Designing a minibinder against a phage tail protein

A proline on a surface loop, flanked by a tyrosine and a valine, is the landmark of this site on a phage tail protein from Staphylococcaceae. Further aromatic and acidic side chains lie nearby. The binder is a helical miniprotein of 79 residues.

Target sequence: MIINLETQQIHFDLEHEIPYFQAPEKNRIRLDIDVLNKKQISNIINVIFNNQSKTKCTFLSEYLYPVKFREKTRIGRFFNITNWYEEIHSTDEKYVIATIKNIKNKDLIDYSLYIKKGLVEPFIVFYNQENIFYISNAVIDIISVSKDTLDYIKSEFNDHCASPY

Starting binder: GELTIEEEVALAEEEVKDMSKEELRAAIARYKAEGKPVSKLFGAGALEHASLSRLQFMFMNAIVKARMKAKEEGLPPNQ

The predicted pose of the binder on its target:
Amino acid sequence: MIINLETQQIHFDLEHEIPYFQAPEKNRIRLDIDVLNKKQISNIINVIFNNQSKTKCTFLSEYLYPVKFREKTRIGRFFNITNWYEEIHSTDEKYVIATIKNIKNKDLIDYSLYIKKGLVEPFIVFYNQENIFYISNAVIDIISVSKDTLDYIKSEFNDHCASPY
Amino acid sequence: GELTIEEEVALAEEEVKDMSKEELRAAIARYKAEGKPVSKLFGAGALEHASLSRLQFMFMNAIVKARMKAKEEGLPPNQ
């Protein structure tokens, strides 16, 4: 699965590193999720995703081969999944990647807090044409082609930058 | 005798069921260092925060993939 950020291509699949490590240092920020509160997470999301009709979500839906594994993601509890579409990836392993369009910021904020609490561990990314928001129970990674977005987040969250994992 | 995929998964499950998180992280790191196939699903830093079930899945999957690769190349298991 390829995410296009203007001229940059970021892969979201099991053959590549997570998005943070694919981006140039000048275009990426890693934040420690443990030290961020709801207000700070909301602020980041609202700055990054200012046109919600263009926000997409892509995630690992199911791992099929060689070991069957399905993550408890709770995606349908938070997002409208009636029109999602799937890609089957089949190399030496087989898995399903799903994509949902038109992600609302409020729902992403609520889901981010669910991840922060450790209630789910999805392999998931949110993005538009300029920005990628990767979230796990350890980090929030931001990739952006917008210098203004990166400068704002760096200035506001300088004390929350995590060491790379 | 050659084992089926289902039998290999069952053996891998038995191997990982009693491993601690620390043991699983070390085993995954060892597999990476040996050049054995480990999924890049969870970048190296993510292992510290991964749940036990996720670590078990990762190592089970790596064991089975390594054994499949060894069979494909005509090598003994654990190559």

All structures and binding outcomes here are computed from models of the complex, and none is measured. Each step alters the parent sequence, meaning the best design so far. Substituted residues always belong to the binder, and the residues they contact belong to the target.

Step 1. We change alanine 44 to serine and serine 51 to valine. Ala44 has no steady contact, while Ser51, in a loop, hydrogen-bonds to the target's Glu121. Predicted binding is far weaker than that of the parent sequence. The variant has no reliable pose, so its contacts cannot be read. Valine lacks serine's hydroxyl, but either substitution could be responsible.

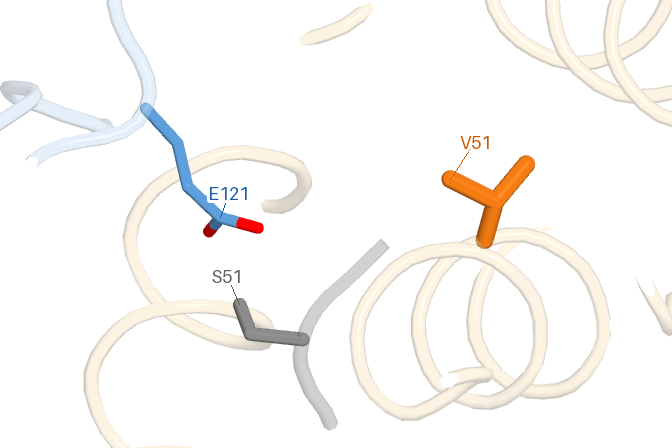
Serine 51 to valine near Glu121, with the variant laid onto the earlier pose; the old side chain is gray, the new one orange and target residues blue. Here and below, any dashes link polar atoms that lie close in one sampled model; only those that persist from model to model count as bonds in the text.

Step 2. Next is arginine 54 to glutamine, in helix 4. The arginine forms salt bridges with Glu71 and Glu121 and bonds to the Glu121 backbone. The predicted verdict is neutral, and the parent sequence stays. Gln54 keeps the backbone bond and packs on Phe69 and Glu71, while Ser51 loses its bonds to Glu121. Positive charge seems dispensable here.

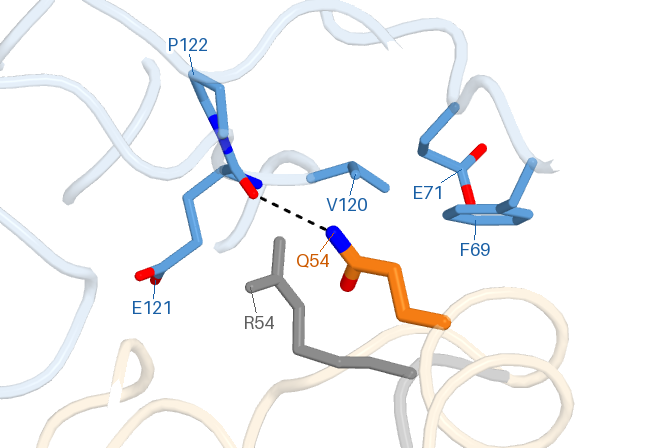
Arginine 54 to glutamine, with the target's Phe69, Glu71 and Glu121.

Step 3. We change glycine 43 to leucine and histidine 49 to leucine. Gly43 grazes Ile18; His49 makes a backbone hydrogen bond with Asn137 and rests on Ala138. The binder plausibly binds about the same in the model, so neither is kept. Leu43 finds no steady partner and Leu49 packs on Asn137, perhaps trading one modest contact for another.

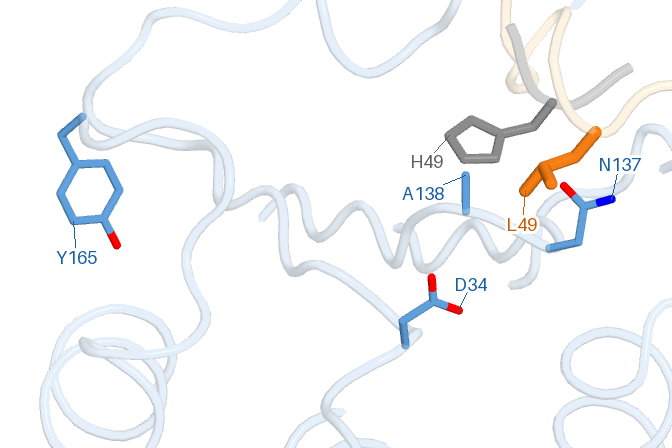
Histidine 49 to leucine, with the target's Asn137 and Ala138.

Step 4. The substitutions are leucine 41 to phenylalanine and glycine 45 to glutamate. Leu41, in a loop, packs on Leu14, Leu60 and Phe123, while Gly45, in helix 3, only brushes Tyr165. Predicted binding improves, and both enter the parent sequence. Phe41 lies against Leu14, Ile18 and Phe123. Glu45 hydrogen-bonds to Tyr134 and packs on Ala138, Val139 and Tyr165. The ring may fill the hydrophobic patch better, and glutamate reaches surface that glycine cannot, but their shares are inseparable.

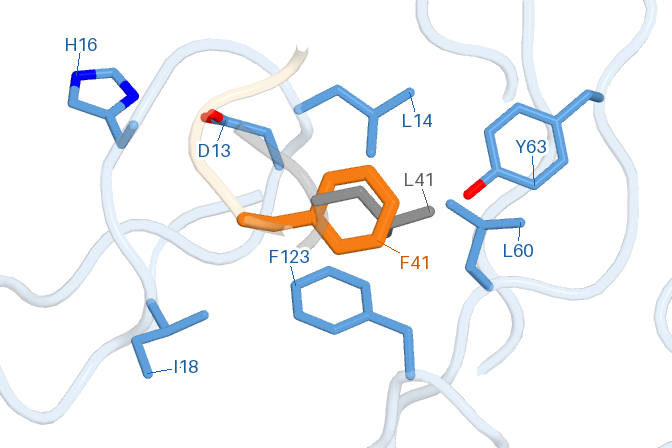
Leucine 41 to phenylalanine, with the target's Leu14, Ile18, Leu60 and Phe123.

Step 5. We change phenylalanine 57 to valine and lysine 65 to asparagine, both in helix 4. Phe57 packs on Tyr63, Val67 and Phe69; Lys65 lies on Pro66 and forms salt bridges with Asp92 and Glu93. This variant's computed binding is weaker than the parent's. Val57 keeps the same partners with a smaller side chain. Asn65 retains Pro66 and bonds to the Asp92 backbone, but the salt bridges vanish. Reduced packing and lost charge could both contribute.

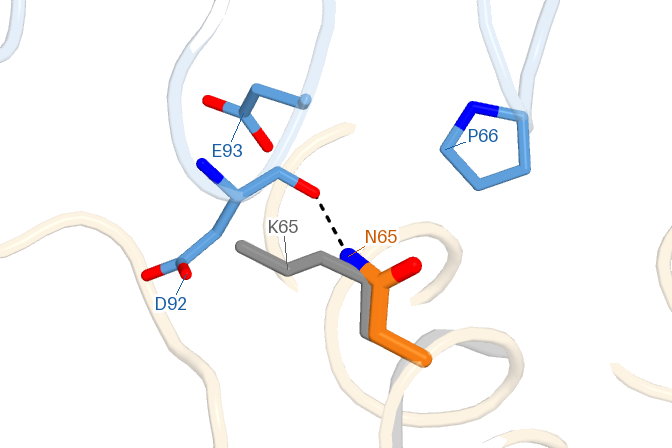
Lysine 65 to asparagine near the target's Pro66, Asp92 and Glu93, with the old binder laid onto the new pose.

Step 6. Now take methionine 60 to arginine and lysine 65 to leucine. Met60 packs on Val67, and Lys65 pairs with the acidic Asp92 and Glu93. The model's verdict is a loss. Arg60 hardly reaches Val67, while Leu65 touches Pro66 and both acids without balancing their charge. Each new side chain looks chemically mismatched to its surroundings.

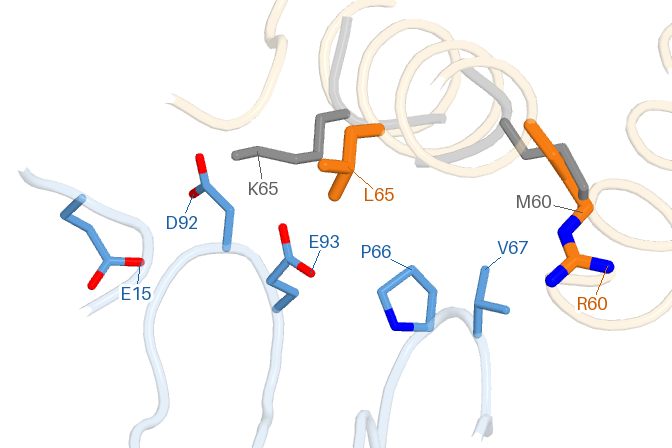
Lysine 65 to leucine and methionine 60 to arginine, with the target's Pro66, Val67, Asp92 and Glu93.

Step 7. We change phenylalanine 41 to tyrosine and arginine 54 to tryptophan. Phe41 occupies the patch of Leu14, Ile18 and Phe123, and Arg54 engages Glu71 and Glu121. With both in place, the binder is expected to bind worse. Tyr41 adds Phe12 and backbone bonds to His16 and Pro122. Trp54 packs on Phe69 and Pro122 and hydrogen-bonds to Glu71. These ample contacts do not explain the decline, though burying a hydroxyl or fitting a bulky indole may carry a cost.

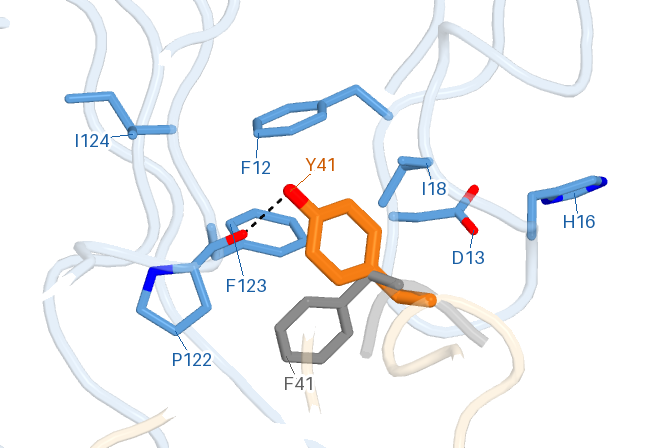
Phenylalanine 41 to tyrosine, with the target's Phe12, His16, Ile18, Pro122 and Phe123.

Step 8. The substitutions are glutamate 45 to proline and phenylalanine 57 to arginine. Glu45 bonds to Tyr134 and covers Ala138, Val139 and Tyr165; Phe57 spans Tyr63, Val67 and Phe69. Modelled binding deteriorates. Pro45 retains only Tyr165, and Arg57 only Phe69. Both positions give up packing, and the arginine probably suits its nonpolar surroundings poorly.

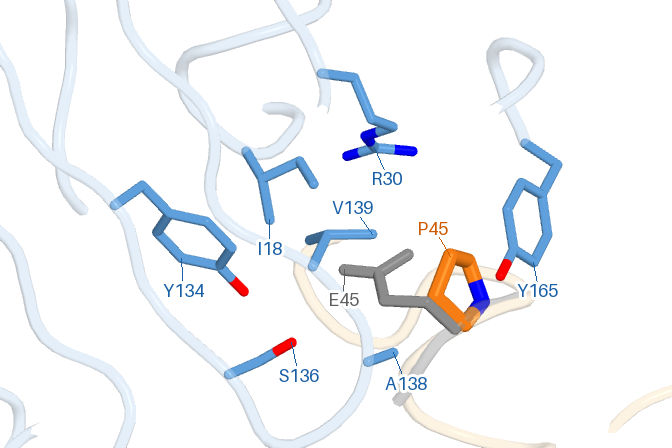
Glutamate 45 to proline, with the target's Tyr134, Ala138, Val139 and Tyr165.

Step 9. We change alanine 44 to glutamate and methionine 68 to leucine. Ala44 now packs on Tyr165, and Met68, in helix 4, on Tyr65 and Pro66. Here the predicted binding is stronger than the parent's, and both are carried forward. Glu44 only skims Tyr165, which the binder's Glu48 now packs against, and Leu68 keeps just Tyr65. The contacts offer no clear reason for the gain.

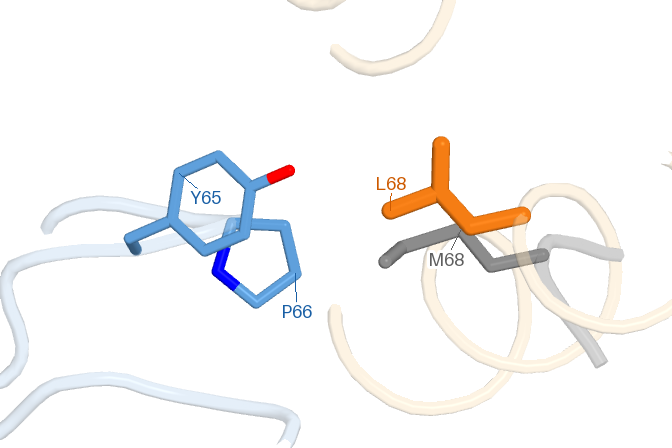
Methionine 68 to leucine, with the target's Tyr65 and Pro66.

Step 10. Next come valine 9 to leucine and glutamate 48 to leucine. Val9, in helix 1, lightly touches Pro66 and Val67, and Glu48 rests on Tyr165. The computed verdict is a loss. Leu9 packs on Val67, but Leu48 has no steady partner. The binder's Ile5 leaves Tyr65 and its Asn61 leaves Pro66, so the larger residue at position 9 may disturb the fit along this loop.

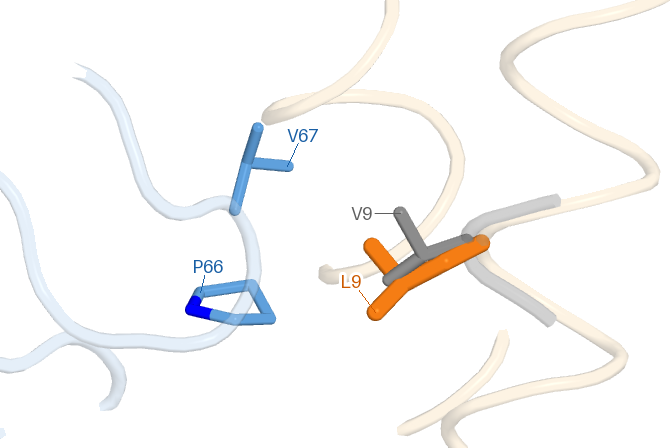
Valine 9 to leucine, with the target's Pro66 and Val67.

Step 11. We change phenylalanine 57 to methionine alone. The ring packs on Tyr63, Val67 and Phe69. The binder plausibly binds worse, according to the model. Met57 keeps the aromatic partners but loses Val67, and the binder's Phe41 and Phe42 shed some packing too. Since methionine is also hydrophobic, the ring's broad, rigid shape probably matters.

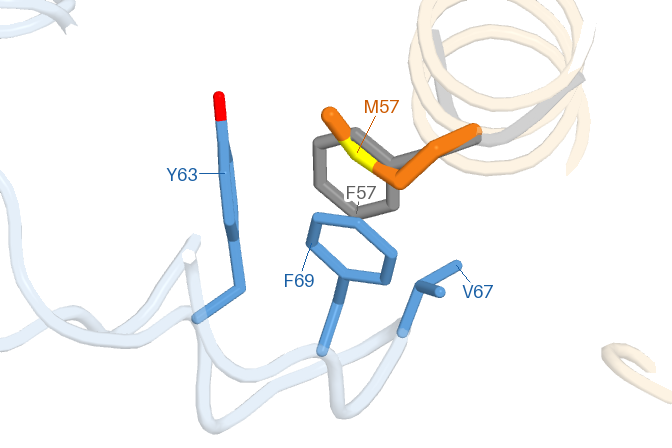
Phenylalanine 57 to methionine, with the target's Tyr63, Val67 and Phe69.

Step 12. The single substitution is valine 64 to leucine, where helix 4 packs on Pro66. Predicted binding deteriorates sharply. Leu64 still touches Pro66, but the binder's Lys65 no longer does, and its Lys40 and Phe41 lose Glu15 and Ile18, respectively. The likely reading is a tight spot where a longer side chain shifts the whole binder.

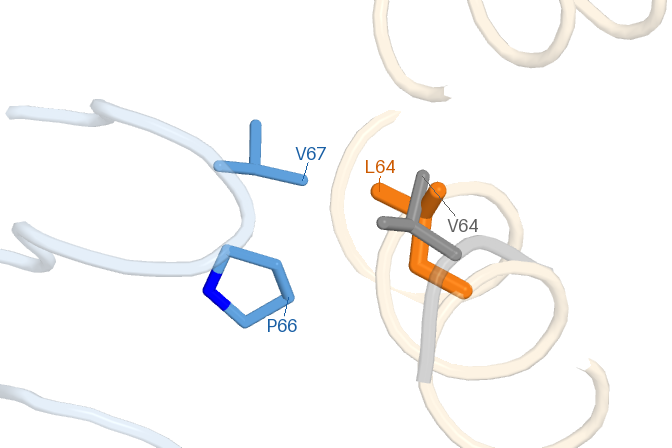
Valine 64 to leucine, with the target's Pro66 and Val67.

Step 13. We change lysine 65 to phenylalanine. The lysine packs on Pro66 and forms salt bridges with Asp92 and Glu93. This variant's modelled binding is much weaker than the parent's. Phe65 sits against both acids without pairing with them, and a new salt bridge from the binder's Lys69 to Asp92 does not make up the difference. Consistent with steps 5 and 6, this position appears to need positive charge.

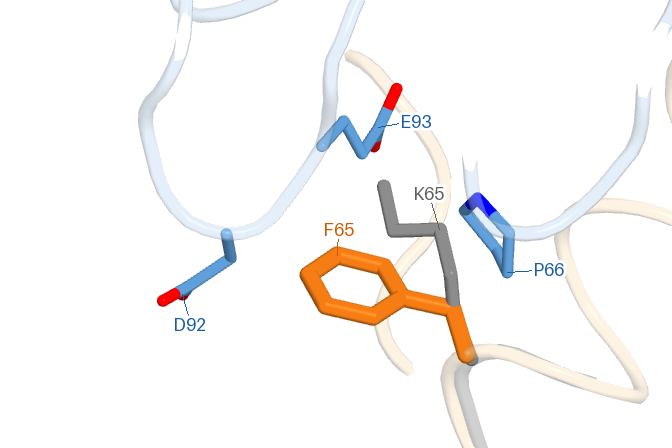
Lysine 65 to phenylalanine, with the target's Pro66, Asp92 and Glu93.

Step 14. Now take serine 39 to glutamate and arginine 54 to proline. Ser39 grazes Leu14 and Glu93, while Arg54 pairs with Glu71 and packs on Glu121 and Phe123. The predicted verdict is a large loss, and no dependable pose emerges. Proline may distort helix 4, or Glu39 may repel the target's Glu93; this step cannot distinguish the two.

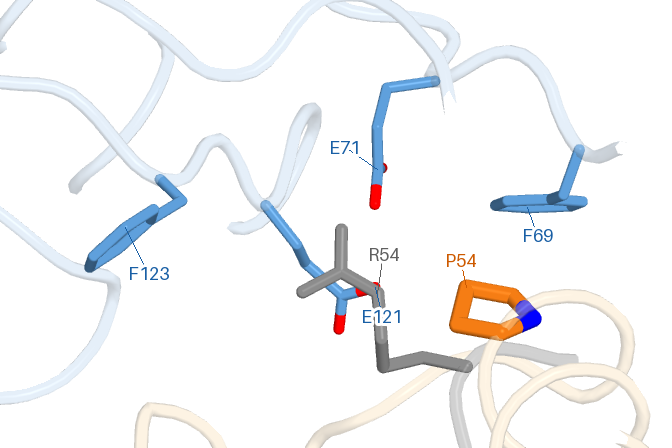
Arginine 54 to proline, with the target's Phe69, Glu71, Glu121 and Phe123.

Step 15. We change alanine 46 to glutamine and alanine 50 to arginine. The alanines make glancing contact with Phe123 and Glu121, respectively. With these in place, the binder is expected to bind worse. Gln46 hydrogen-bonds to Tyr134 and Arg50 forms a salt bridge with Glu121. However, the binder's Glu45 loses Tyr134, Glu48 loses Tyr165 and Arg54 loses Phe123. The new polar contacts may merely displace existing ones.

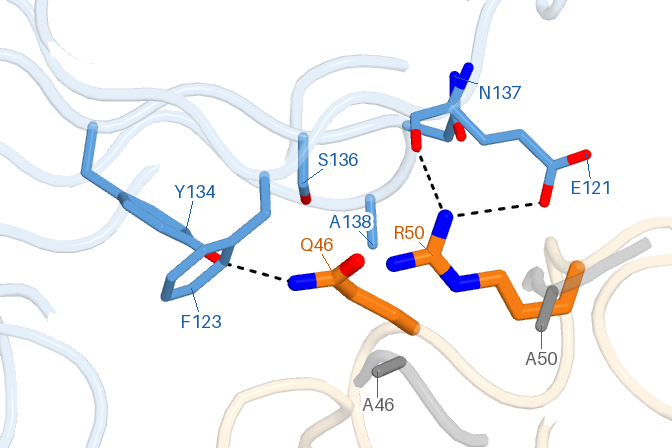
Alanine 50 to arginine and alanine 46 to glutamine, with the target's Glu121, Phe123 and Tyr134.

Step 16. The substitutions are valine 9 to threonine and glutamate 44 to glutamine. Val9 brushes Pro66 and Val67, and Glu44 brushes Tyr165. Computed binding deteriorates greatly. Thr9 packs on Val67, and Gln44 has no steady contact. Such small contact changes leave so large an effect unexplained.

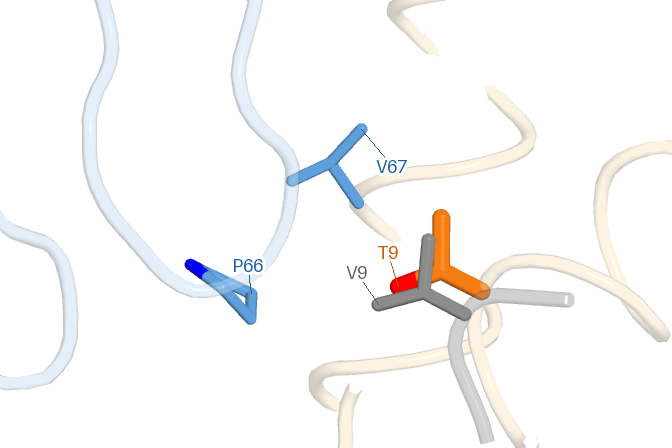
Valine 9 to threonine, with the target's Pro66 and Val67.

Step 17. We change arginine 54 to phenylalanine alone. The arginine holds a salt bridge to Glu71, bonds to the Glu121 backbone and packs on Glu121 and Phe123. This variant's predicted binding is stronger, and it becomes the parent sequence. Phe54 settles among Tyr63, Phe69 and Phe123. The binder's Ser51 switches from Glu121 to Glu71, and its Phe42 gains Leu60. Joining this aromatic cluster apparently outweighs the salt bridge. The tryptophan of step 7 may have been too large, or undermined by its companion substitution.

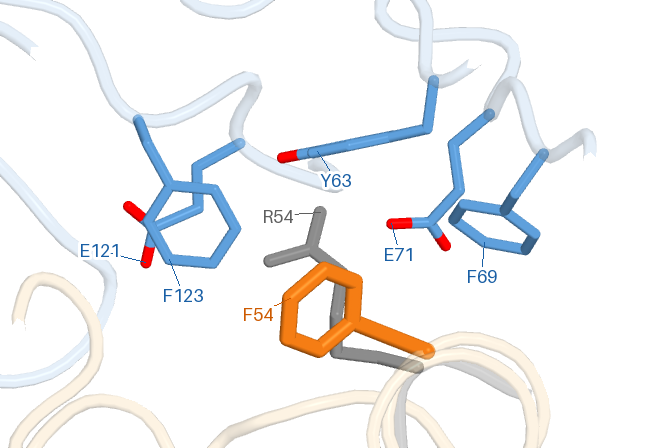
Arginine 54 to phenylalanine, with the target's Tyr63, Phe69, Glu71, Glu121 and Phe123.

Step 18. We change phenylalanine 54 to valine and phenylalanine 57 to tyrosine. Both rings pack on Tyr63 and Phe69, with Phe54 also on Phe123 and Phe57 on Val67. The model's verdict is a loss. Val54 touches Phe69, Glu71 and Phe123 but misses Tyr63, while Tyr57 keeps the old partners. Valine probably underfills the cluster, although the added hydroxyl could also be at fault.

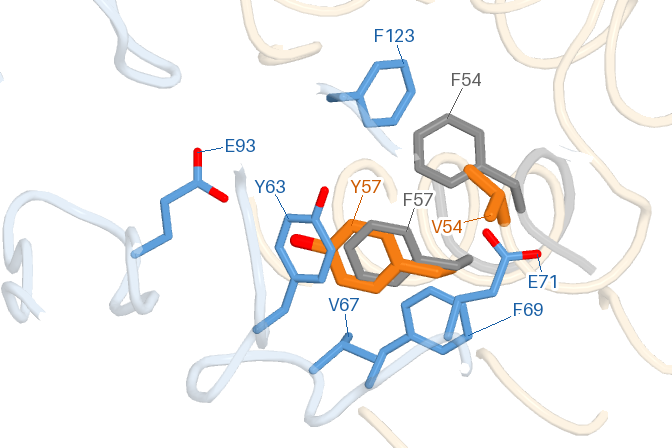
Phenylalanine 54 to valine and phenylalanine 57 to tyrosine, with the target's Tyr63, Val67, Phe69 and Phe123.

The best design is that of step 17, which carries Phe41, Glu44, Glu45, Phe54 and Leu68. It is predicted to bind far better than the starting binder, and its interface is modelled with confidence.

Final binder: GELTIEEEVALAEEEVKDMSKEELRAAIARYKAEGKPVSKFFGEEALEHASLSFLQFMFMNAIVKARLKAKEEGLPPNQ

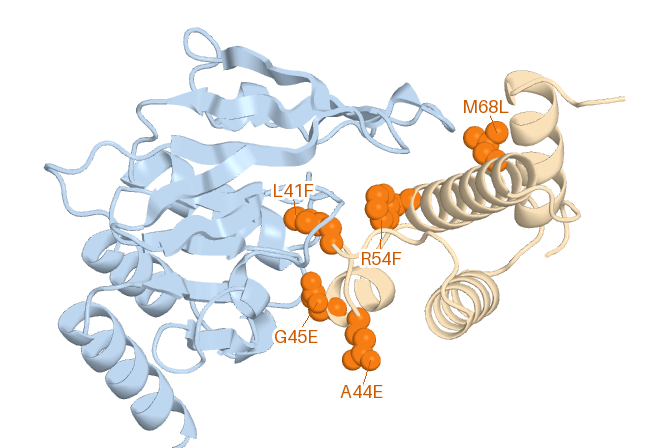
The final complex, with the target pale blue, the binder pale orange and side chains that differ from the start as orange spheres.

The predictions favor a binder that covers this target's hydrophobic surface with phenylalanine rings. The binder's Phe41 and Phe42 lie on the patch around Leu14, Leu60 and Phe123, while Phe54 and Phe57 meet Tyr63 and Phe69. Single substitutions support the rings at 54 and 57, whereas Phe41 is supported only together with Glu45, which finally pairs with the target's Arg30 and packs on Ala138 and Val139. Along the target's Pro66 loop, the models prefer a compact valine at binder position 64 and a lysine at 65 facing Asp92 and Glu93.

The predictions argue against extra length at 64, an uncharged residue at 65 and a flexible chain in place of the ring at 57. Less certainly, because the evidence comes from paired substitutions, they discourage proline at 45 or 54, tyrosine at 41 or 57, and replacing Val9. Added polar contacts deserve caution when they displace packing that is already there.